Interviewer: The target is the phage tail assembly chaperone-like domain-containing protein.
Target sequence: MLIYYAQSTGGFYNSIDHANNLPEDAIKITDEEYRALFAAPFLNKCIESDAKGRPVLSDMSVNELTVRATSEKNWRDALLTATDRLIARDRDEMDDGGGTTLDQTQYTQLQAYRRAMRDWPQDEHFPATEHRPVAPSWLAGHL
Starting binder sequence: GEVDIEEAKEDPVALFDMVLSREPEEVREVVAEVLKRDSSEKIKRWVQFAVKYSSPETAEALKEALAQH

Modelled complex:
Amino acid sequence: MLIYYAQSTGGFYNSIDHANNLPEDAIKITDEEYRALFAAPFLNKCIESDAKGRPVLSDMSVNELTVRATSEKNWRDALLTATDRLIARDRDEMDDGGGTTLDQTQYTQLQAYRRAMRDWPQDEHFPATEHRPVAPSWLAGHL
Amino acid sequence: GEVDIEEAKEDPVALFDMVLSREPEEVREVVAEVLKRDSSEKIKRWVQFAVKYSSPETAEALKEALAQH
């Protein structure tokens, strides 16, 4: 598979299935370059064009990092708020003396996840979205 | 070939290879089916990353698939 990059669009293209639609400024890149570039989400980096139109890993600007940090804090706050209802319901159910919707394992996992979310801004990889705390698999079904 | 959804969670290159090997309409359908089977935040974040670095036509197809979640 031949892979191309075009500075004009910032996009990657495959010549096998799209041979006649490459931008005029498209350049070939090697498979090794391609794999290295797609490590960007894990490194707090972005893919930008250099002066020759080649794709390179670049440090995010201070402005972009600030915007991402704000977005990640907002995400964390929204998810803490959304899960507050599950904690409150579990407490009410325990006070009633009946069975709870969450079992003890789920409750423990939820509290651990909420703790990780509270600590997310102090993580060494913050604000890389790819390093967000991982939700328990069952949580999406309760939100 | 087809990309295993579980492997794609750990290898963003495998997921993007799936995107690059297909026409935009096919991408939309395949990614929509993937998201129906696994709507985890990890998969959604990777699809959003692919939007940023895909061709314009493919990026629109990816956005449509995300909107359908």
């Amino acid at each position: 598979m031949l892979i191309y990059y075009a500075q004009s669009t910032g996009g990657f293209y495959n010549s096998i299935d799209h041979a006649n639609n490459l931008p005029e400024d498209a350049i070939k890149i090697t498979d090794e370059e391609y794999r290295a570039l797609f490590a960007a989400p894990f490194l707090n980096k972005c893919i930008e064009s250099d002066a020759k139109g080649r794709p390179v890993l670049s440090d995010m600007s201070v402005n972009e990092l600030t915007v991402r940090a704000t977005s990640e804090k907002n995400w964390r706050d929204a998810l803490l708020t959304a899960t507050d209802r599950l904690i409150a319901r579990d407490r009410d159910e325990m006070d009633d003396g009946g069975g709870t919707t969450l079992d003890q394992t789920q409750y423990t996992q939820l509290q651990a996840y909420r703790r990780a979310m509270r600590d997310w801004p102090q993580d060494e990889h913050f604000p890389a979205t790819e390093h967000r705390p991982v939700a328990p698999s069952w949580l999406a079904g309760h939100l | 070939g087809e990309v295993d959804i579980e492997e794609a969670k750990e290898d963003p290159v495998a997921l993007f290879d799936m995107v690059l090997s297909r026409e935009p309409e096919e991408v939309r359908e395949v990614v929509a089916e993937v998201l129906k089977r696994d709507s985890s935040e990890k998969i959604k974040r990777w699809v959003q990353f692919a939007v940023k670095y895909s061709s314009p036509e493919t990026a629109e197809a990816l956005k449509e698939a995300l909107a359908q979640h």

Designer: Every structure here is modelled, and each effect on binding I describe reflects a computed score of the interface, not a laboratory measurement.

Interviewer: The first variant is V13->W/E23->H. In the binder, V13 sits on helix 2 against the target's Y34 and R35, while E23, in the loop after that helix, only grazes the target's D17. True or false: compared with the current lead, the starting design, this pair changes predicted binding very little?

Designer: False; binding is predicted to deteriorate badly. The model finds no trustworthy placement for this variant, so there are no new contacts to interpret. Tryptophan is far bulkier than valine, which may be part of the problem, but the two mutations aren't separated. The starting design stays in the lead.

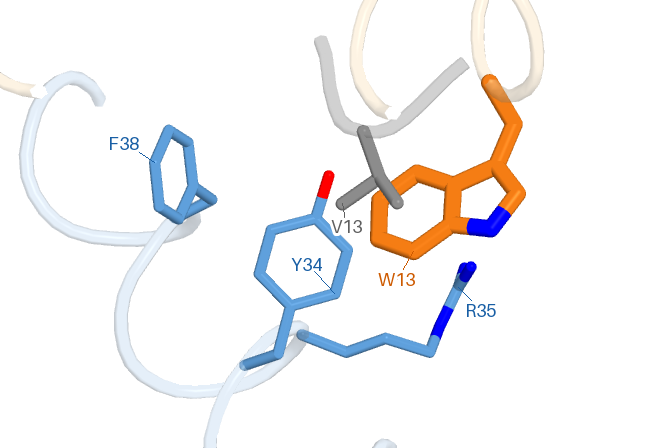
Close-up of V13->W, laid onto the earlier design's pose, with target residues Y34, R35 and F38; the old side chain is gray, the new one orange and the target blue. Only one of the repeated predictions is pictured each time, with dashes for its possible hydrogen bonds; the text counts only contacts that most of the models share.

Interviewer: Next, Y53->F. Y53 is on the binder's helix 4. It packs on the target's F12 and I47, its side chain hydrogen-bonds to the backbone of I47, and its backbone pairs with that of F12. Is this variant predicted to bind less well than the current lead?

Designer: Yes, the prediction is a loss, and a clear one. The modelled pose is too uncertain to list new contacts. Phenylalanine keeps the ring but has no hydroxyl, so it can't make the side-chain hydrogen bond to I47; that probably contributes. The lead is unchanged.

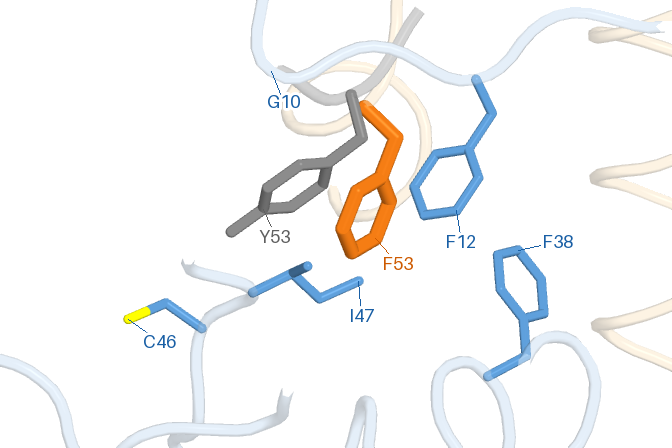
Close-up of Y53->F with target residues G10, F12, F38, C46 and I47.

Interviewer: Back to helix 2 with V13->M, again replacing the valine that packs on the target's Y34 and R35. Does it weaken or strengthen predicted binding?

Designer: It strengthens it, according to the prediction, and clearly. M13 keeps Y34 and R35 and also reaches the target's F38. The binder's L20 gains contact with I3 and N14, though D17 of the binder loses its packing on Y34 of the target. A longer, flexible, greasy side chain plausibly covers more of this surface. This variant becomes the current lead.

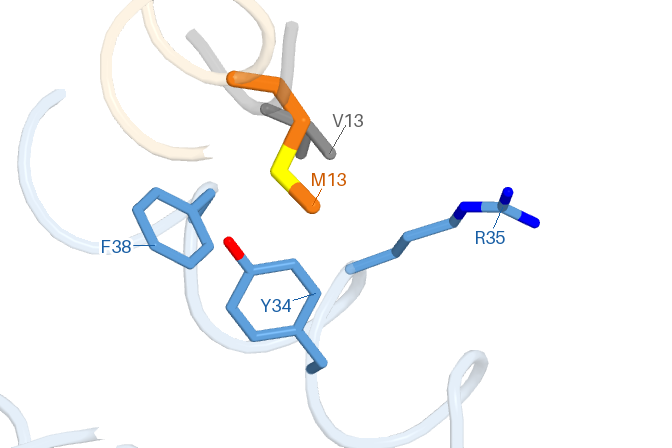
Close-up of V13->M with target residues Y34, R35 and F38.

Interviewer: Now two helix 4 residues change together, F49->A/Y53->N. The binder's F49 packs on the target's F38, A40 and P41; Y53 has the contacts with F12 and I47 we covered. True or false: predicted binding changes very little?

Designer: False; a large loss is predicted. No reliable pose emerges for either new residue. Both mutations remove an aromatic ring from a greasy area, a likely cause of trouble, but this variant can't say which matters more. M13 stays in the lead.

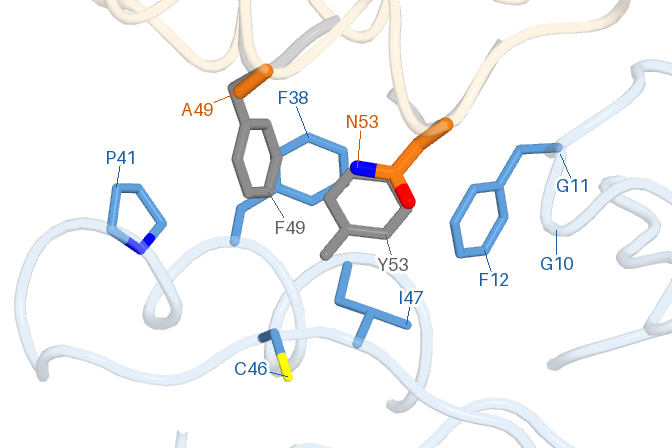
Close-up of F49->A/Y53->N, laid onto the earlier design's pose, with target residues G10, G11, F12, F38, P41, C46 and I47.

Interviewer: S21->P, then. S21 is on the binder's helix 2 and has only slight contact with the target's M1, N14 and D17. Would one anticipate this variant to bind less well than the current lead?

Designer: Yes, a much poorer binder is predicted. The model can't place the new residue with confidence. Since proline tends to disrupt helices, the damage may come through the binder's own fold more than through lost contacts. The lead doesn't move.

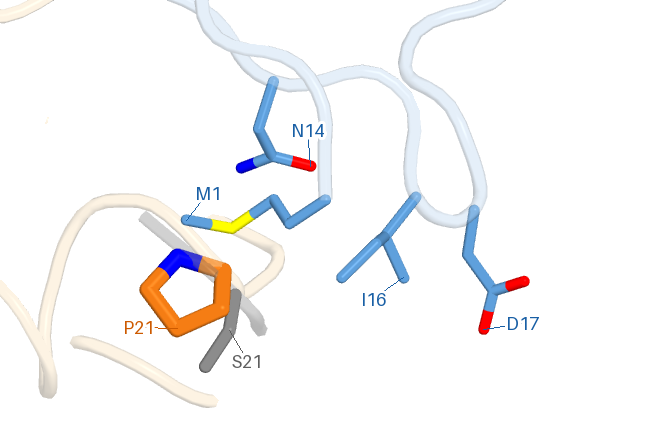
Close-up of S21->P with target residues M1, N14, I16 and D17.

Interviewer: S54->I changes the loop after helix 4, where the binder's S54 lightly touches the target's G11. Does that weaken or strengthen predicted binding?

Designer: Weakens, and the predicted drop is large. I54 lightly meets the target's F12 instead. The binder's K42 picks up contact with F42, but L20 loses Y13 and N14. A bulky greasy side chain seems a poor swap for a small serine here. The lead holds.

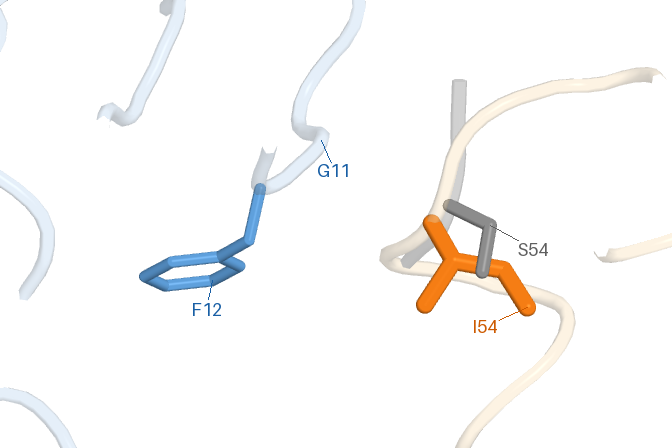
Close-up of S54->I with target residues G11 and F12.

Interviewer: Y53->F/S54->Q combines two neighbours: the tyrosine bonded to the target's F12 and I47, and the serine brushing G11. True or false: very little change in predicted binding?

Designer: False; binding is predicted to fall sharply. Neither new residue gets a dependable position. Y53->F was already unfavorable by itself in the starting design, again with the hydroxyl missing, but what S54->Q adds can't be isolated. The lead remains the M13 design.

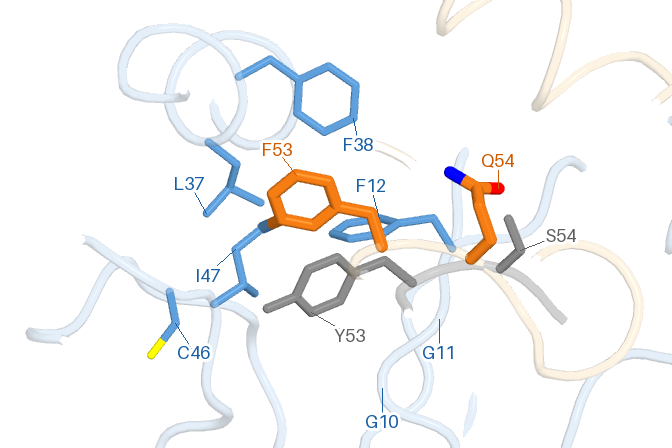
Close-up of Y53->F/S54->Q with target residues G10, G11, F12, L37, F38, C46 and I47.

Interviewer: M13->F tests the methionine that touches the target's Y34, R35 and F38. Is it predicted to bind less well than the current lead?

Designer: Yes, the predicted loss is large. F13 still packs on Y34 and R35 but loses F38, and the binder's D17 loses its hydrogen bond to Y34. Phenylalanine is greasy too, so greasiness alone isn't enough; its stiffer ring may simply suit this spot less well than flexible methionine. M13 is kept.

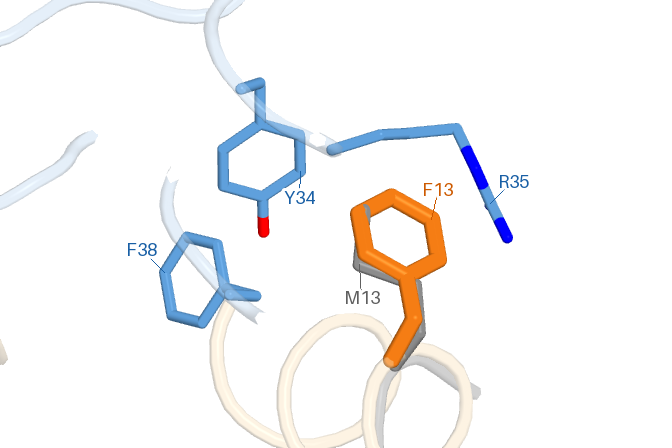
Close-up of M13->F with target residues Y34, R35 and F38.

Interviewer: S55->W is in the same loop as S54. The binder's S55 packs on the target's Y13. Does the mutation weaken or strengthen predicted binding?

Designer: It weakens it, and heavily, in the prediction. There's no dependable pose to read contacts from. The likeliest reason is size: tryptophan is much larger than serine. The lead is unchanged.

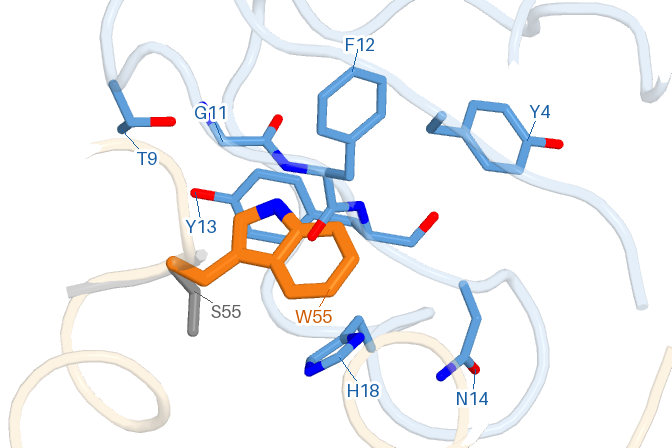
Close-up of S55->W, laid onto the earlier design's pose, with target residues Y4, T9, G11, F12, Y13, N14 and H18.

Interviewer: L20->I swaps one greasy residue for another on helix 2. The binder's L20 packs on the target's M1, I3, F12, Y13, N14 and Y34, and its backbone hydrogen-bonds to N14. True or false: predicted binding hardly changes?

Designer: False; binding is predicted to deteriorate, plainly though not drastically. I20 keeps M1, F12 and Y13 but loses I3, N14, Y34 and the backbone hydrogen bond. The two side chains are similarly greasy, so shape is the probable difference. L20 stays.

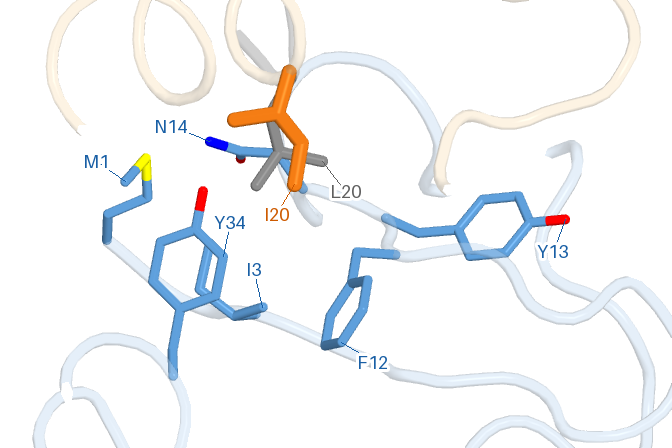
Close-up of L20->I with target residues M1, I3, F12, Y13, N14 and Y34.

Interviewer: M13->V/E41->K is next. The binder's M13 contacts the target's Y34, R35 and F38; E41, on helix 4, has no steady contact with the target. Would one anticipate this variant to bind less well?

Designer: Yes, much less well, by prediction. The new residues have no reliable placement. M13->V reverses a mutation that helped, so some loss fits the shorter side chain. How much E41->K contributes is unknown. The lead stands.

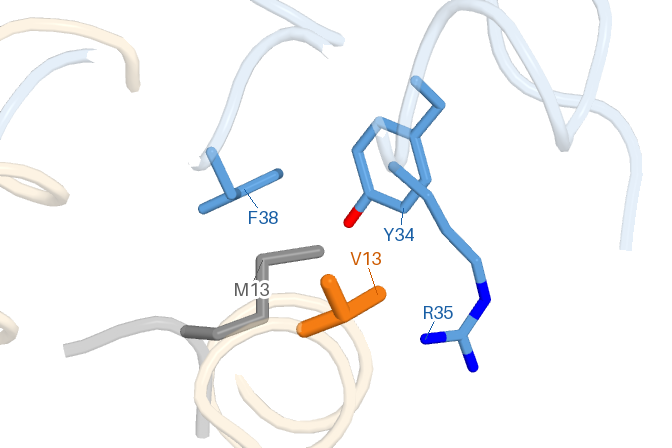
Close-up of M13->V with target residues Y34, R35 and F38.

Interviewer: S54->V puts another greasy residue where the binder's serine grazes the target's G11. Does it weaken or strengthen predicted binding?

Designer: Weakens; the expected loss is clear, if less severe than with isoleucine. V54 lightly touches F12. Elsewhere the binder's D17 gains M1, and W46 gains F38 and P41, but L20 loses Y13 and N14, and S55 loses Y13. As with isoleucine, extra greasy bulk appears unwelcome. The serine is retained.

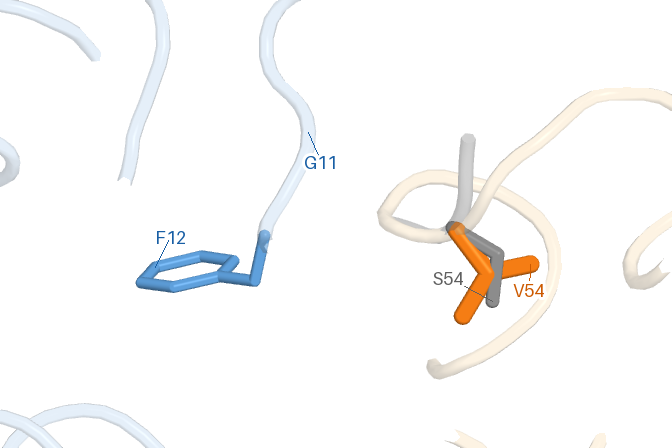
Close-up of S54->V with target residues G11 and F12.

Interviewer: R22->G is in the loop after helix 2, where the binder's arginine just reaches the target's D17. True or false: predicted binding changes very little?

Designer: False; a large deterioration is predicted, which is striking for so slight a contact. The variant's pose is unreliable. Glycine removes a positive charge near the acidic D17, a possible factor. The lead is the same.

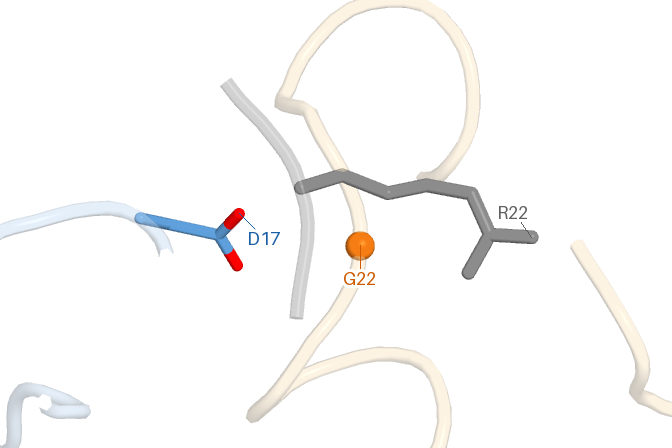
Close-up of R22->G with target residue D17.

Interviewer: Y53->F returns, this time alone on the M13 lead. The binder's Y53 has the same contacts with the target's F12 and I47 as before. Would one anticipate a drop in predicted binding?

Designer: Yes, and the predicted loss is now large, where it was more moderate in the starting design. Again the pose is unclear. The missing hydroxyl remains the simplest explanation, though it doesn't explain the difference in size. Y53 stays.

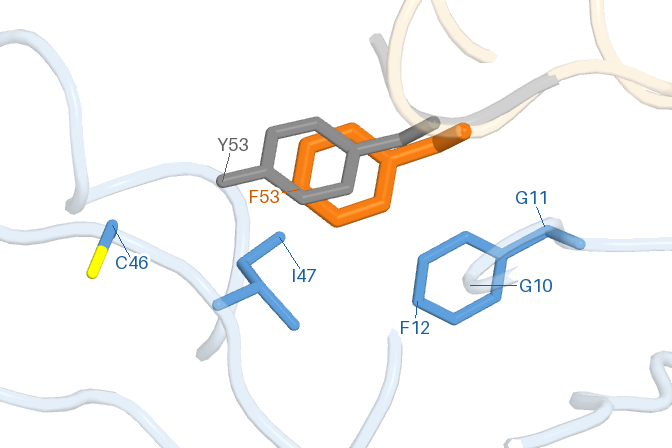
Close-up of Y53->F, laid onto the earlier design's pose, with target residues G10, G11, F12, C46 and I47.

Interviewer: With S21->A/P56->K, the binder's S21 lightly touches the target's M1, N14 and D17, and P56, on helix 5, lightly touches T9 and Y13. Does the pair weaken or strengthen predicted binding?

Designer: It weakens it, with a large predicted drop. A21 still brushes M1 and N14, K56 has no lasting target contact, and the binder's P12 loses F42. These small changes don't fully explain the result, and neither mutation can be blamed alone. The lead is unaffected.

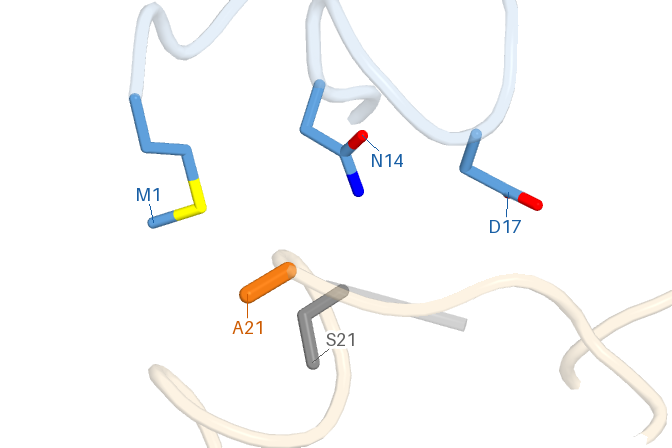
Close-up of S21->A with target residues M1, N14 and D17.

Interviewer: W46->R is on helix 4, where the binder's tryptophan only skims the target's E130 in the current lead. True or false: little change in predicted binding?

Designer: False; binding is predicted to improve greatly. R46 forms a salt bridge with E130, and the neighbouring R45 now does too. The binder's P12 gains P41, while F49 loses A40. Opposite charges meeting is the natural explanation. This variant takes over as the current lead.

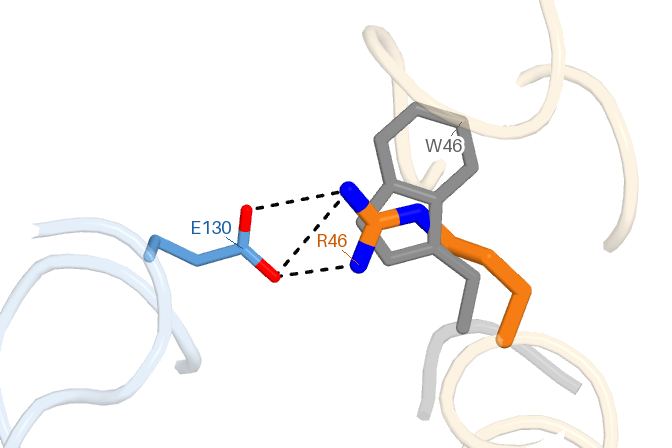
Close-up of W46->R with target residue E130.

Interviewer: E23->S/R45->E builds on that. The binder's E23 packs on the target's D17, which has the same charge. R45 packs on T129 and has a salt bridge with E130, but lies near the like-charged R132. Is this variant predicted to bind less well than the current lead?

Designer: No, better binding is predicted, by a clear margin. S23 touches D17 lightly. E45 hydrogen-bonds to T129, though it now sits near like-charged E130, and the binder's K42 forms a salt bridge with E130. On the debit side, E26 lies near D17, also like-charged, and F49 loses P41. Removing the E23 charge beside D17 may help, but the mutations weren't separated. This is the new lead.

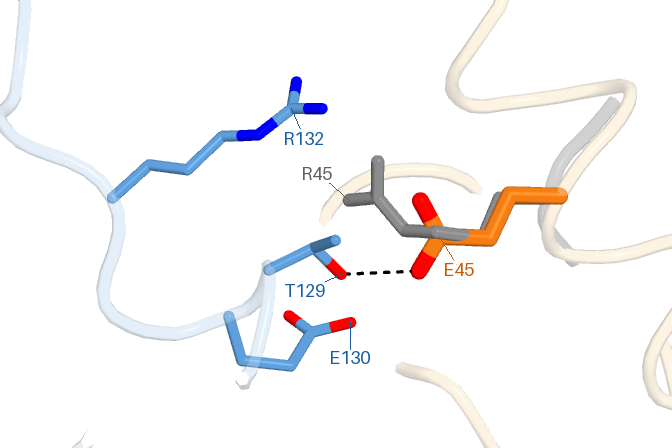
Close-up of R45->E with target residues T129, E130 and R132.

Interviewer: E26->R/S55->E follows. The binder's E26, on helix 3, is near the like-charged D17 of the target, and S55 packs on Y13. Does this weaken or strengthen predicted binding?

Designer: Weakens, severely, by prediction. There's no trustworthy pose. An arginine near D17 looks sensible on charge alone, so the contacts don't explain the loss, and S55->E may be responsible for some or all of it. The lead is kept.

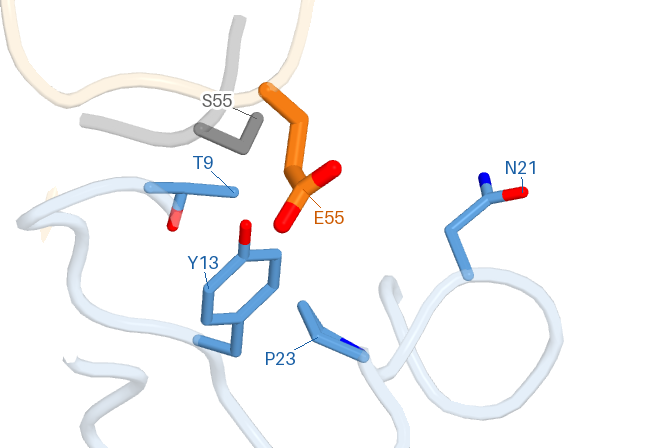
Close-up of S55->E, laid onto the earlier design's pose, with target residues T9, Y13, N21 and P23.

Interviewer: And F49->Q, on helix 4, where the binder's phenylalanine packs on the target's F38? True or false: predicted binding changes very little?

Designer: False; it is predicted to deteriorate greatly. Q49 packs on P41 instead of F38. The binder's R46 gains F42, but P12 loses P41. A polar side chain is probably a poor replacement for an aromatic one against F38. F49 stays.

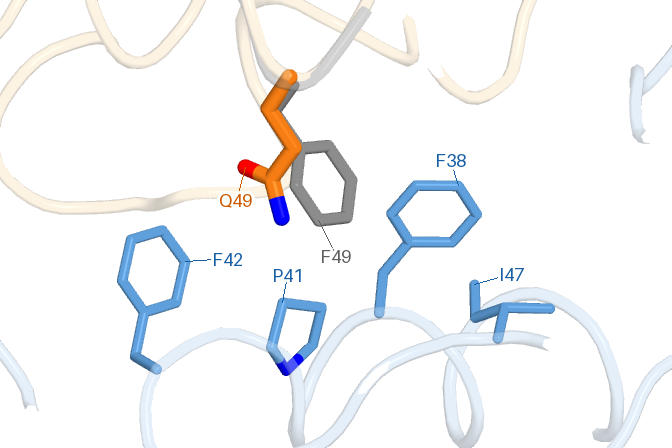
Close-up of F49->Q with target residues F38, P41, F42 and I47.

Interviewer: Which design is best overall, then?

Designer: The one carrying V13->M, W46->R, E23->S and R45->E, with much stronger predicted binding than the starting design.
Final binder sequence: GEVDIEEAKEDPMALFDMVLSRSPEEVREVVAEVLKRDSSEKIKERVQFAVKYSSPETAEALKEALAQH

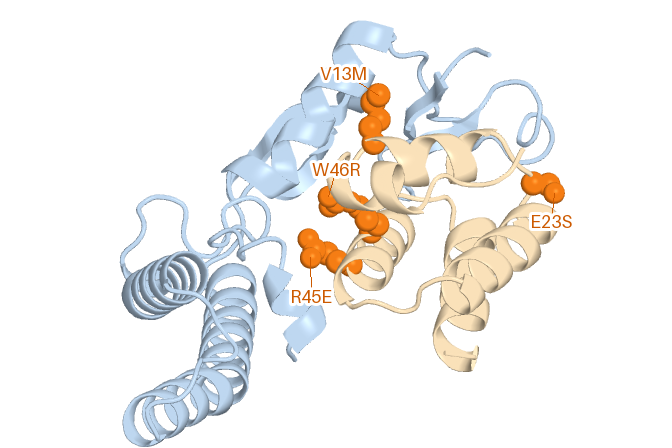
The whole final complex, with the target pale blue, the binder pale orange and the side chains that differ from the start shown as orange spheres.

Interviewer: What does this target want from a binder?

Designer: The predictions favor a greasy core with charges placed at its edge. On helix 2, position 13 wants a flexible methionine against the target's Y34, R35 and F38; valine and phenylalanine both look worse. Position 20 wants leucine, not isoleucine, among I3, F12, Y13, N14 and Y34.

On helix 4, keep an aromatic phenylalanine at 49 for F38, and a tyrosine at 53, whose ring meets F12 and I47 and whose hydroxyl serves the backbone of I47. Position 46 wants a positive charge for the target's E130, and K42 also pairs with that residue in the final model.

Interviewer: And what should be avoided?

Designer: By the same predictions, greasy bulk at 54 and tryptophan at 55, where small serines are favored; proline at 21; and glycine at 22, where arginine is preferred. Serine at 23 and glutamate at 45 look good together, but their separate effects are unknown. The same doubt covers lysine at 56 and arginine at 26, each seen only in a losing pair.